# Shaping a helical minibinder against high-potential iron-sulfur protein

A protein surface that mixes hydrophobic side chains with serines and exposed backbone poses a chemical problem. A partner gains by covering the nonpolar groups, but pays for any polar group it strips of water and leaves unpaired. The site considered here, on a high-potential iron-sulfur protein from Burkholderiaceae, is such a surface, built largely from loops. All structures and effects on binding described below come from computational prediction, with no laboratory measurement behind them.

The target sequence is: MNNSRRQFVVSSLCVAASTMLVRPAHAADDPMLSETDAQARSLGYVSDAAKVDKAKYSAYTQGQSCGTCSLFQPDPDAKAGHCLIFSGKRVAAAGWCSSYSNM

The starting 80-residue binder is: QSDGPISKKEKKEVAKMLKDVKKKAAKFIKKAKNPNLAELAKNLADVVEDAVKDPAMPGKRAFKIVEAADHILKVFEALD

This is the structural model for those sequences.
Amino acid sequence: MNNSRRQFVVSSLCVAASTMLVRPAHAADDPMLSETDAQARSLGYVSDAAKVDKAKYSAYTQGQSCGTCSLFQPDPDAKAGHCLIFSGKRVAAAGWCSSYSNM
Amino acid sequence: QSDGPISKKEKKEVAKMLKDVKKKAAKFIKKAKNPNLAELAKNLADVVEDAVKDPAMPGKRAFKIVEAADHILKVFEALD
């Protein structure tokens, strides 16, 4: 009779499952994003901004890095952290990708 | 300047921007030629929504995240 109860349970389970699967994962234990990762390559990610291909990414300017990006969530030591674009992976604070933004 | 809790006015503005970001992401995913960019756009929309709906998220940070997401979708379109 009430599809609302089943939809509510499904929505709660999806949220709970995401929270349970992700929350037990310690943020600082997530693997570092590899420069050879297909998503990383698609965005030109490099673990050191000095390695940016400036001919390909002409909008790059010195001082841009993951550490100053609006989507960066630093680890406690701030040398690495999570980037919202790369779910489940950590990026180097000194790194860079073409989605860099500092809003 | 402080990263205080999101204000009622900011929450309303961020919700409008989030809705627009989700719409832009859906449009991009539908037409995208690069499957890696399409997956990134889907993930971006989902993660941005989760982040700005987090009650512990400071209001100014929520604003910046949604603004950055809008910009990033334009970058995805240019890369595709």

The binder meets the target with its second and third helices. Each round alters the reference, meaning the best design so far, and a variant replaces it only if predicted affinity rises. Substitutions are always in the binder.

## Helix 3 and the target's loops

Round 1 makes Ile65Phe, and predicted affinity falls. The isoleucine rests against target Leu71 and Leu84, whereas phenylalanine keeps only Leu84. The binder shifts, making some new contacts but separating its Val47, Lys64 and Ala68 from target Leu84, Met103 and Leu71, respectively. The ring may be too bulky for the original arrangement.

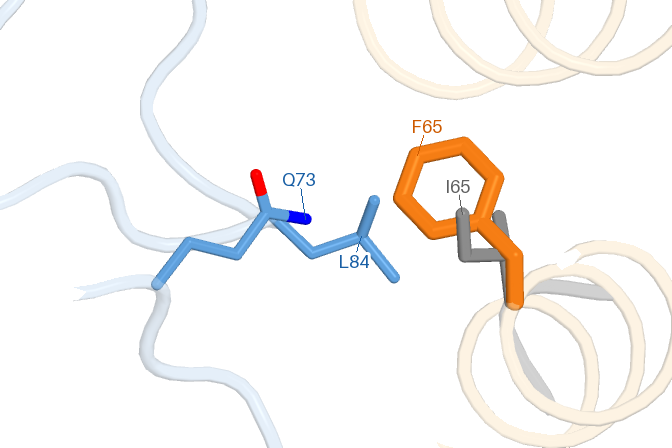
Ile65Phe, with the old binder laid onto the new pose, shows the old side chain in gray, the new in orange, and target Gln73 and Leu84 in blue. Dashes in these pictures mark polar contacts in a single prediction; the description keeps to bonds found in a majority of the models.

With Ile72Leu in round 2, predicted affinity falls sharply. Isoleucine sits against target Leu71, Ile85 and Ser99, but the leucine variant cannot be placed reliably on the target. Since the two residues are isomers, shape is the likely cause: leucine branches farther from the backbone, where room may be scarce.

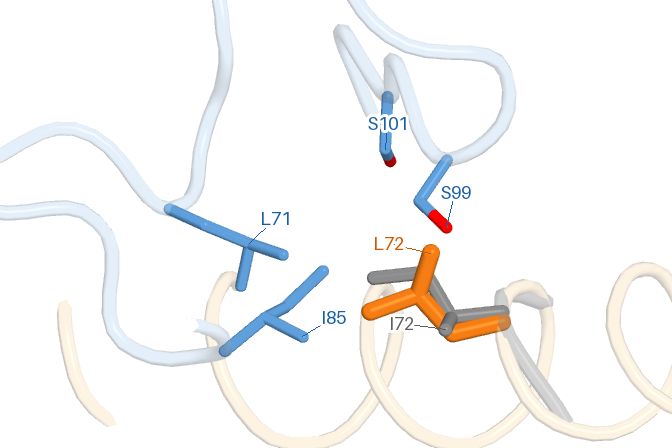
Ile72Leu is shown with target Leu71, Ile85, Ser99 and Ser101.

Round 3 pairs Leu73Val with Lys74Asp, and predicted affinity rises. Neither position touches the target consistently before or after, so contacts do not explain the gain, and neither substitution can take individual credit. Both enter the reference.

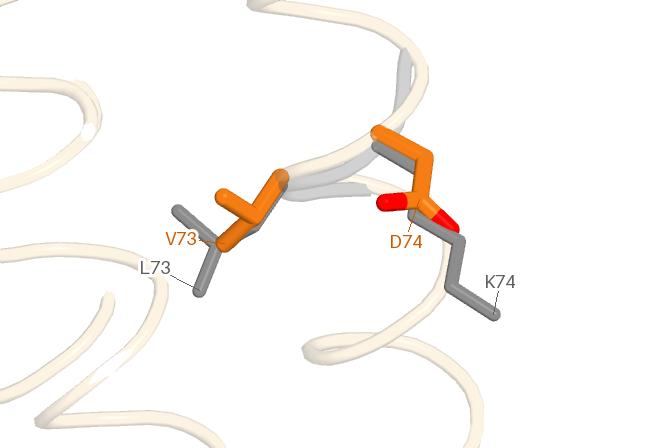
Leu73Val and Lys74Asp have no target residue close enough to draw.

Arg61Ile follows in round 4, with a steep fall in predicted affinity. In the reference, the arginine hydrogen-bonds to the backbone of target Ser70 and Phe72; with isoleucine, no dependable binding arrangement emerges. A short hydrocarbon side chain cannot donate those bonds, which suggests that the arginine anchors this end of the helix.

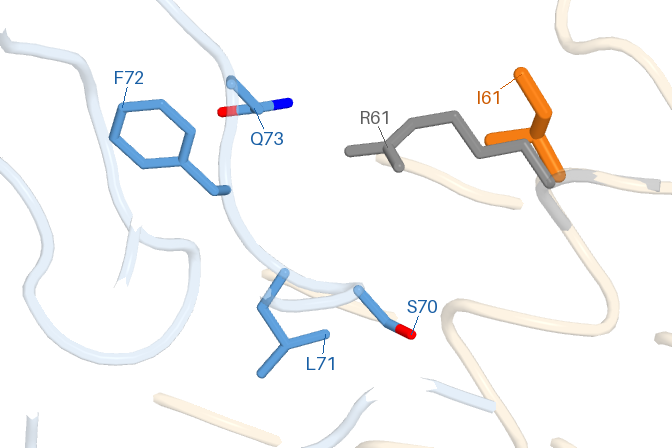
Arg61Ile is laid onto the earlier pose beside target Ser70, Leu71, Phe72 and Gln73.

In round 5, Arg61Glu and Ile65Glu together make predicted affinity fall far below the reference. The original residues supply the backbone hydrogen bonds and a contact with target Leu84, while the variant's placement is uncertain. Glutamate cannot donate to backbone carbonyls and is a poor neighbor for leucine, so either change could be responsible.

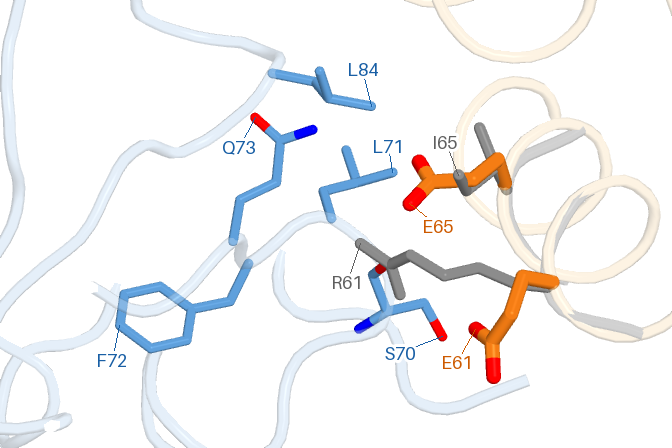
Arg61Glu and Ile65Glu are laid onto the earlier pose near target Ser70, Leu71, Phe72, Gln73 and Leu84.

## The middle of the interface

Round 6 tries Leu40Ile on helix 2, and predicted affinity holds about level. Both side chains touch target Gln39 and Leu43, and isoleucine trades target Phe86 for Ile85. Elsewhere, binder Asn36 gains a hydrogen bond to target Ser42 and binder Leu79 reaches target Tyr57, while binder Ile72 loses target Ile85. These exchanges appear to balance.

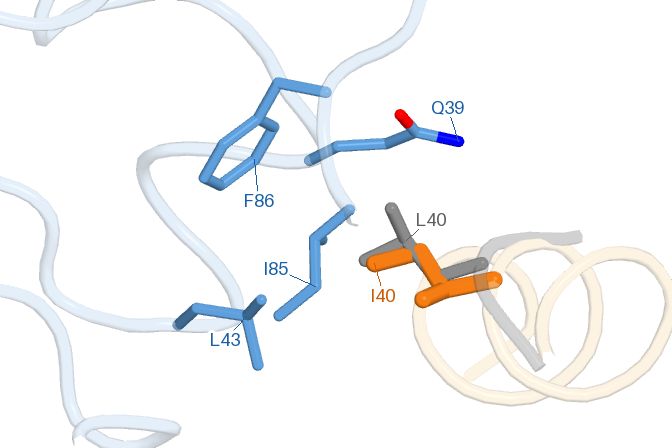
Leu40Ile appears among target Gln39, Leu43, Ile85 and Phe86.

When round 7 combines Leu44Met and Lys64Ile, predicted affinity falls. Binder position 44 only grazes the target, at Leu71 and Ile85 before and at Leu84 and Ile85 after. The lysine lies against target Met103, whereas its replacement merely brushes Met103 and Ser70. That loosening may matter, although the pair cannot be separated here.

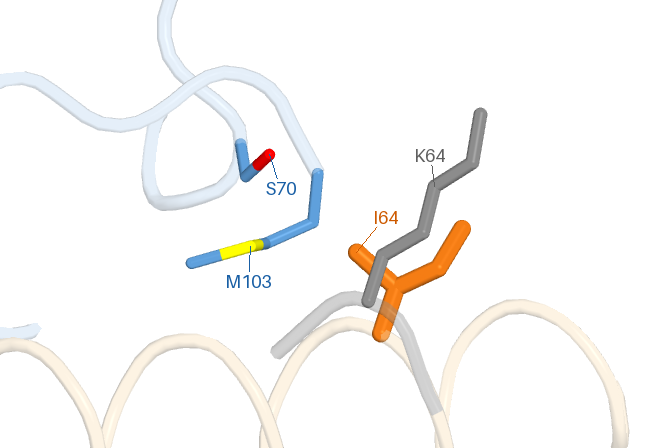
Lys64Ile is drawn with target Ser70 and Met103.

Round 8 brings Ile72Ala, and predicted affinity rises. Alanine only skims target Leu71, Ile85 and Ser99, which isoleucine contacts fully, but binder Asn36, Leu37 and Leu44 now settle against target Gln39, Leu43 and Leu84, respectively. A smaller residue plausibly lets helix 2 sit closer, and crowding would also account for the leucine result. Ala72 joins the reference.

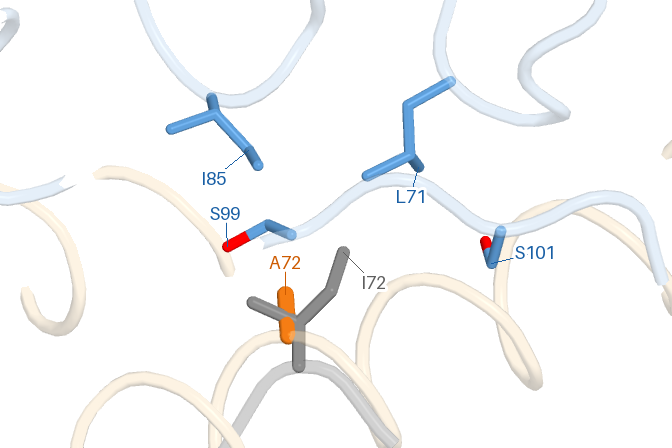
Ile72Ala faces target Leu71, Ile85, Ser99 and Ser101.

## The C-terminal end of helix 3

Val75Ile, in round 9, leaves predicted affinity essentially unchanged. Either residue contacts target Ser98 and Ser99, so the added carbon finds no new partner.

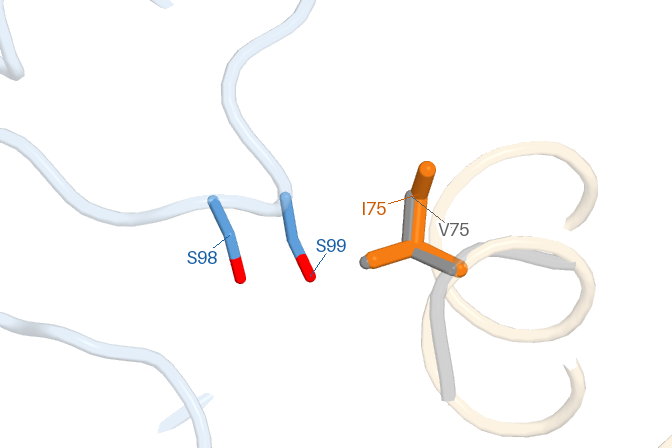
Val75Ile is shown beside target Ser98 and Ser99.

Round 10 introduces Ala78Asp, and predicted affinity barely moves. Neither residue has a lasting contact with the target, and the new charge probably stays in water.

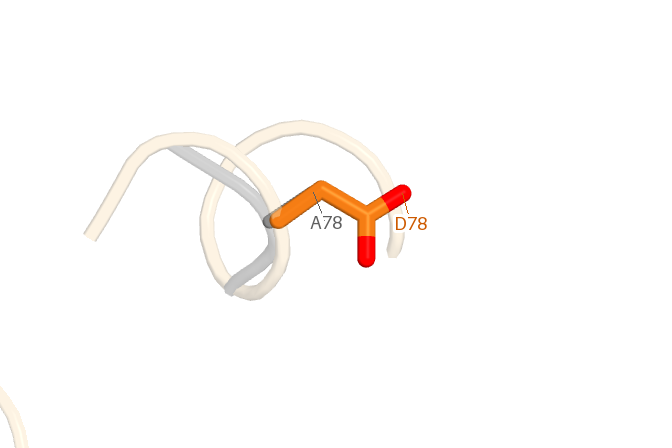
Ala78Asp appears with no target residue near enough to include.

After Leu79Phe in round 11, predicted affinity is about the same. The ring leaves target Leu43 for Tyr57 and Ser98, and binder Asn34 gains a hydrogen bond to target Ser42. The new contacts seem worth about as much as the old, and the reference keeps leucine.

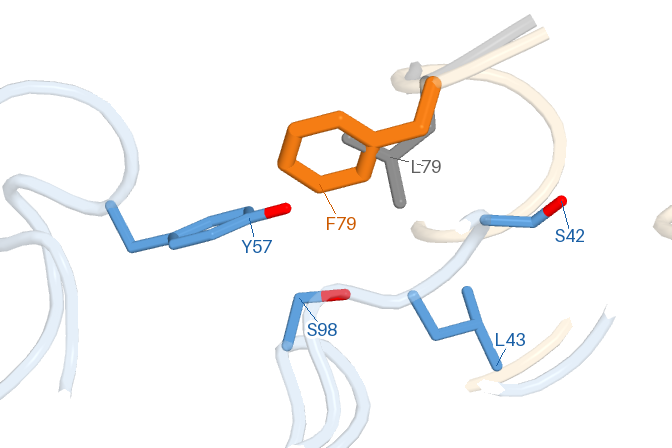
Leu79Phe is drawn with target Ser42, Leu43, Tyr57 and Ser98.

## Helix 2 and the neighboring face of helix 3

Round 12 tests Leu44Met alone, with little change in predicted affinity. Leucine now contacts target Leu84 and Ile85; methionine keeps Ile85, while binder Val48 picks up Leu84. This points toward Lys64Ile as the liability in round 7, though the reference has changed since then.

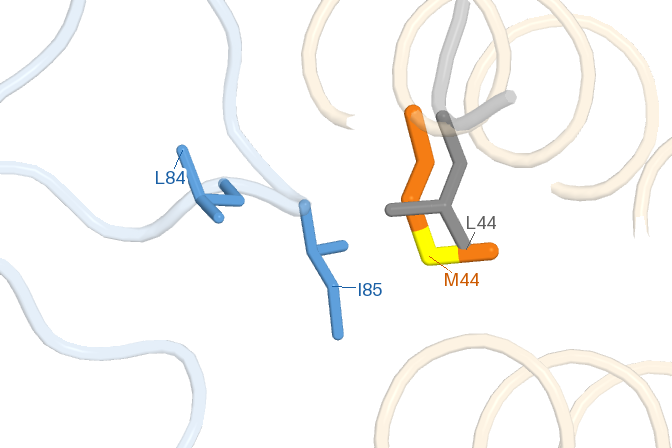
Leu44Met sits beside target Leu84 and Ile85.

With Leu40Asp in round 13, predicted affinity falls. Aspartate retains target Gln39, Leu43 and Ile85, loses Phe86 and hydrogen-bonds to Ser42. Nearby binder residues also gain contacts, but the cost of partly burying a charge among nonpolar groups probably outweighs these additions.

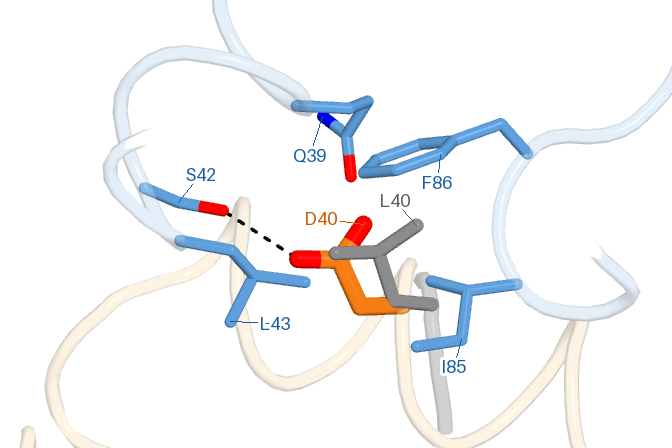
Leu40Asp is shown with target Gln39, Ser42, Leu43, Ile85 and Phe86.

Round 14 makes Leu44Val, and predicted affinity falls. Leucine's contacts with target Leu84 and Ile85 disappear, and valine forms no stable replacement. Given that methionine is tolerated, this position seems to need reach as well as hydrophobicity.

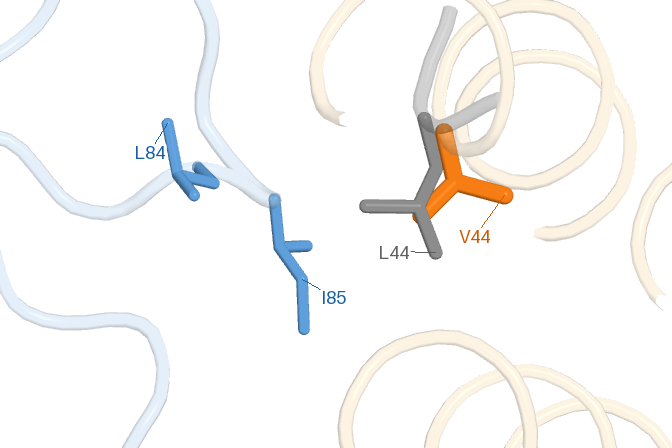
Leu44Val is drawn opposite target Leu84 and Ile85.

Asn36Thr and Ala68Leu, combined in round 15, bring a fall in predicted affinity. Threonine keeps target Ala38 and Gln39 and adds Ser42; leucine keeps target Leu71 and adds Ser70 and Met103. Despite further gains elsewhere, binder Leu37 loses target Ser42 and Leu43, and binder Val47 loses target Leu84. Extra bulk on helix 3 may lift parts of helix 2 away, but neither substitution is tested alone.

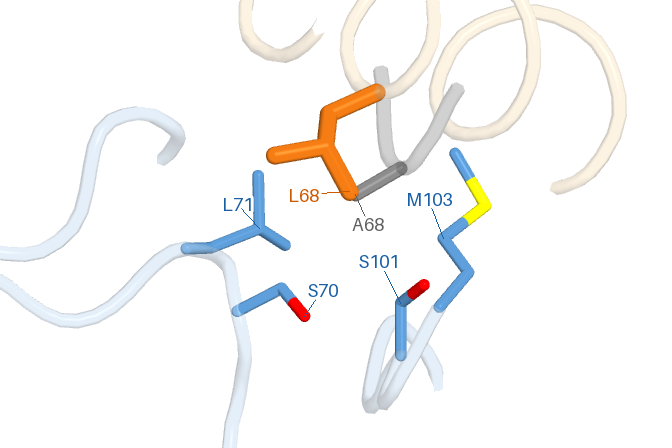
Ala68Leu appears with target Ser70, Leu71, Ser101 and Met103.

In round 16, Leu40Asn keeps predicted affinity roughly steady. Asparagine gives up target Leu43 and Phe86, retains Gln39 and Ile85, and hydrogen-bonds to Ser42 and the Gln39 backbone. Those bonds, with new contacts from neighboring residues, may repay the lost packing. The contrast with similarly sized aspartate suggests that charge is what this spot rejects.

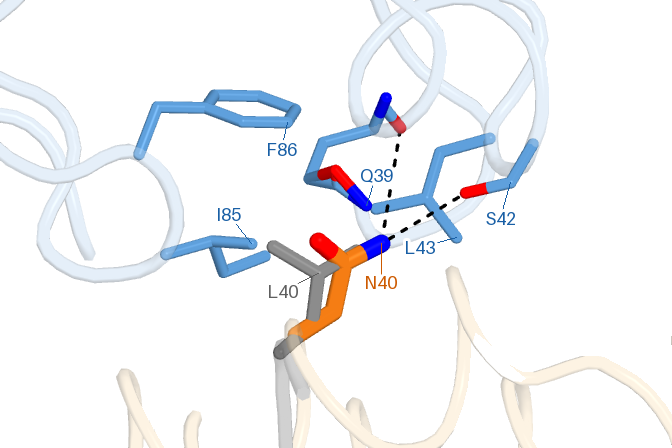
Leu40Asn lies among target Gln39, Ser42, Leu43, Ile85 and Phe86.

Round 17 tries Leu79His, and predicted affinity shows no clear change. Histidine preserves the contact with target Leu43 and adds a hydrogen bond to Ser98. At the helix end, that bond may simply replace one with water.

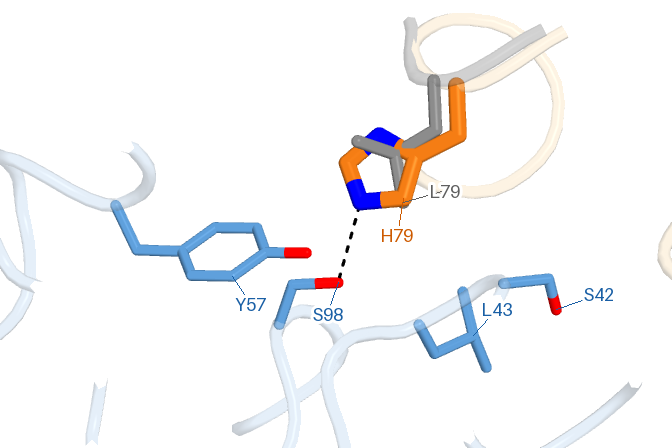
Leu79His is shown near target Ser42, Leu43, Tyr57 and Ser98.

With Val47Asn in round 18, predicted affinity rises. Valine simply rests on target Leu84; asparagine keeps that contact while hydrogen-bonding to the Leu84 backbone and to target Ser87. Binder Leu44, Val48 and Phe76 gain target Leu71, Leu84 and Ile85, respectively, although binder Leu37 loses target Leu43. The amide likely satisfies the loop's polar groups without sacrificing packing, and it is carried forward.

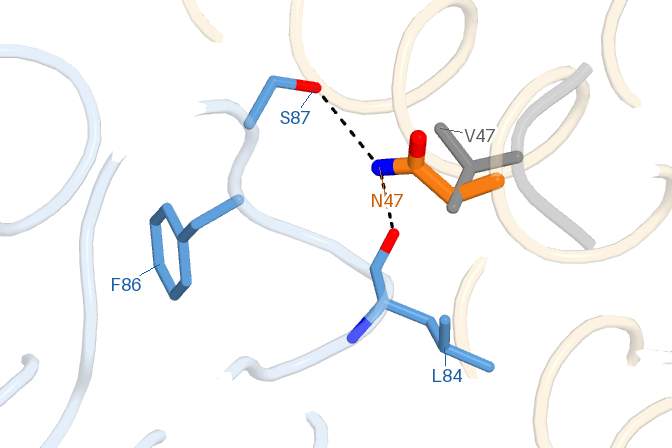
Val47Asn is drawn with target Leu84, Phe86 and Ser87.

## The whole interface

The best design carries Val47Asn, Ile72Ala, Leu73Val and Lys74Asp. Its predicted affinity is far above that of the start, and its interface is modelled with confidence.

Its sequence is: QSDGPISKKEKKEVAKMLKDVKKKAAKFIKKAKNPNLAELAKNLADNVEDAVKDPAMPGKRAFKIVEAADHAVDVFEALD

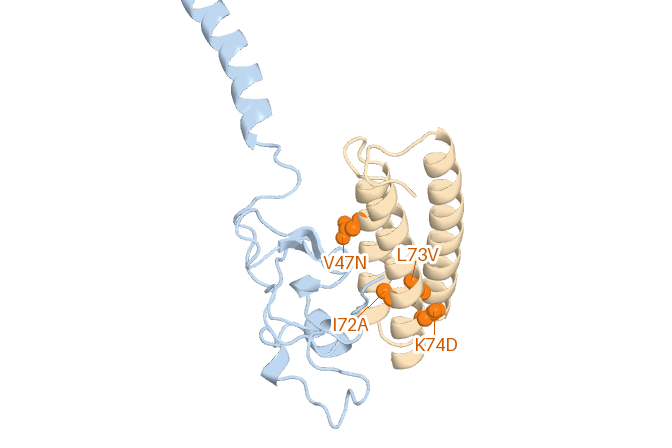
The final complex shows the target in pale blue and the binder in pale orange, with side chains that differ from the start as orange spheres.

The predictions favor a binder that covers target Leu43, Leu71, Leu84 and Ile85 and hydrogen-bonds to the backbone beside them. On helix 2, that means an uncharged residue at position 40, a long hydrophobic one such as leucine or methionine at 44, and asparagine at 47. On helix 3, it means arginine at 61, isoleucine in preference to phenylalanine at 65, and small alanine at 72. Paired substitutions give less direct support for keeping binder Lys64 and Ala68, and for Val73 with Asp74. Binder positions 75, 78 and 79 tolerate the changes tried without benefit.

The changes to avoid in the binder are removing the arginine at 61, placing a negative charge at 40, shortening 44, and crowding 65 or 72. Added contacts alone are a poor guide, since the predictions favor side chains whose size and polarity let both helices sit against the target together.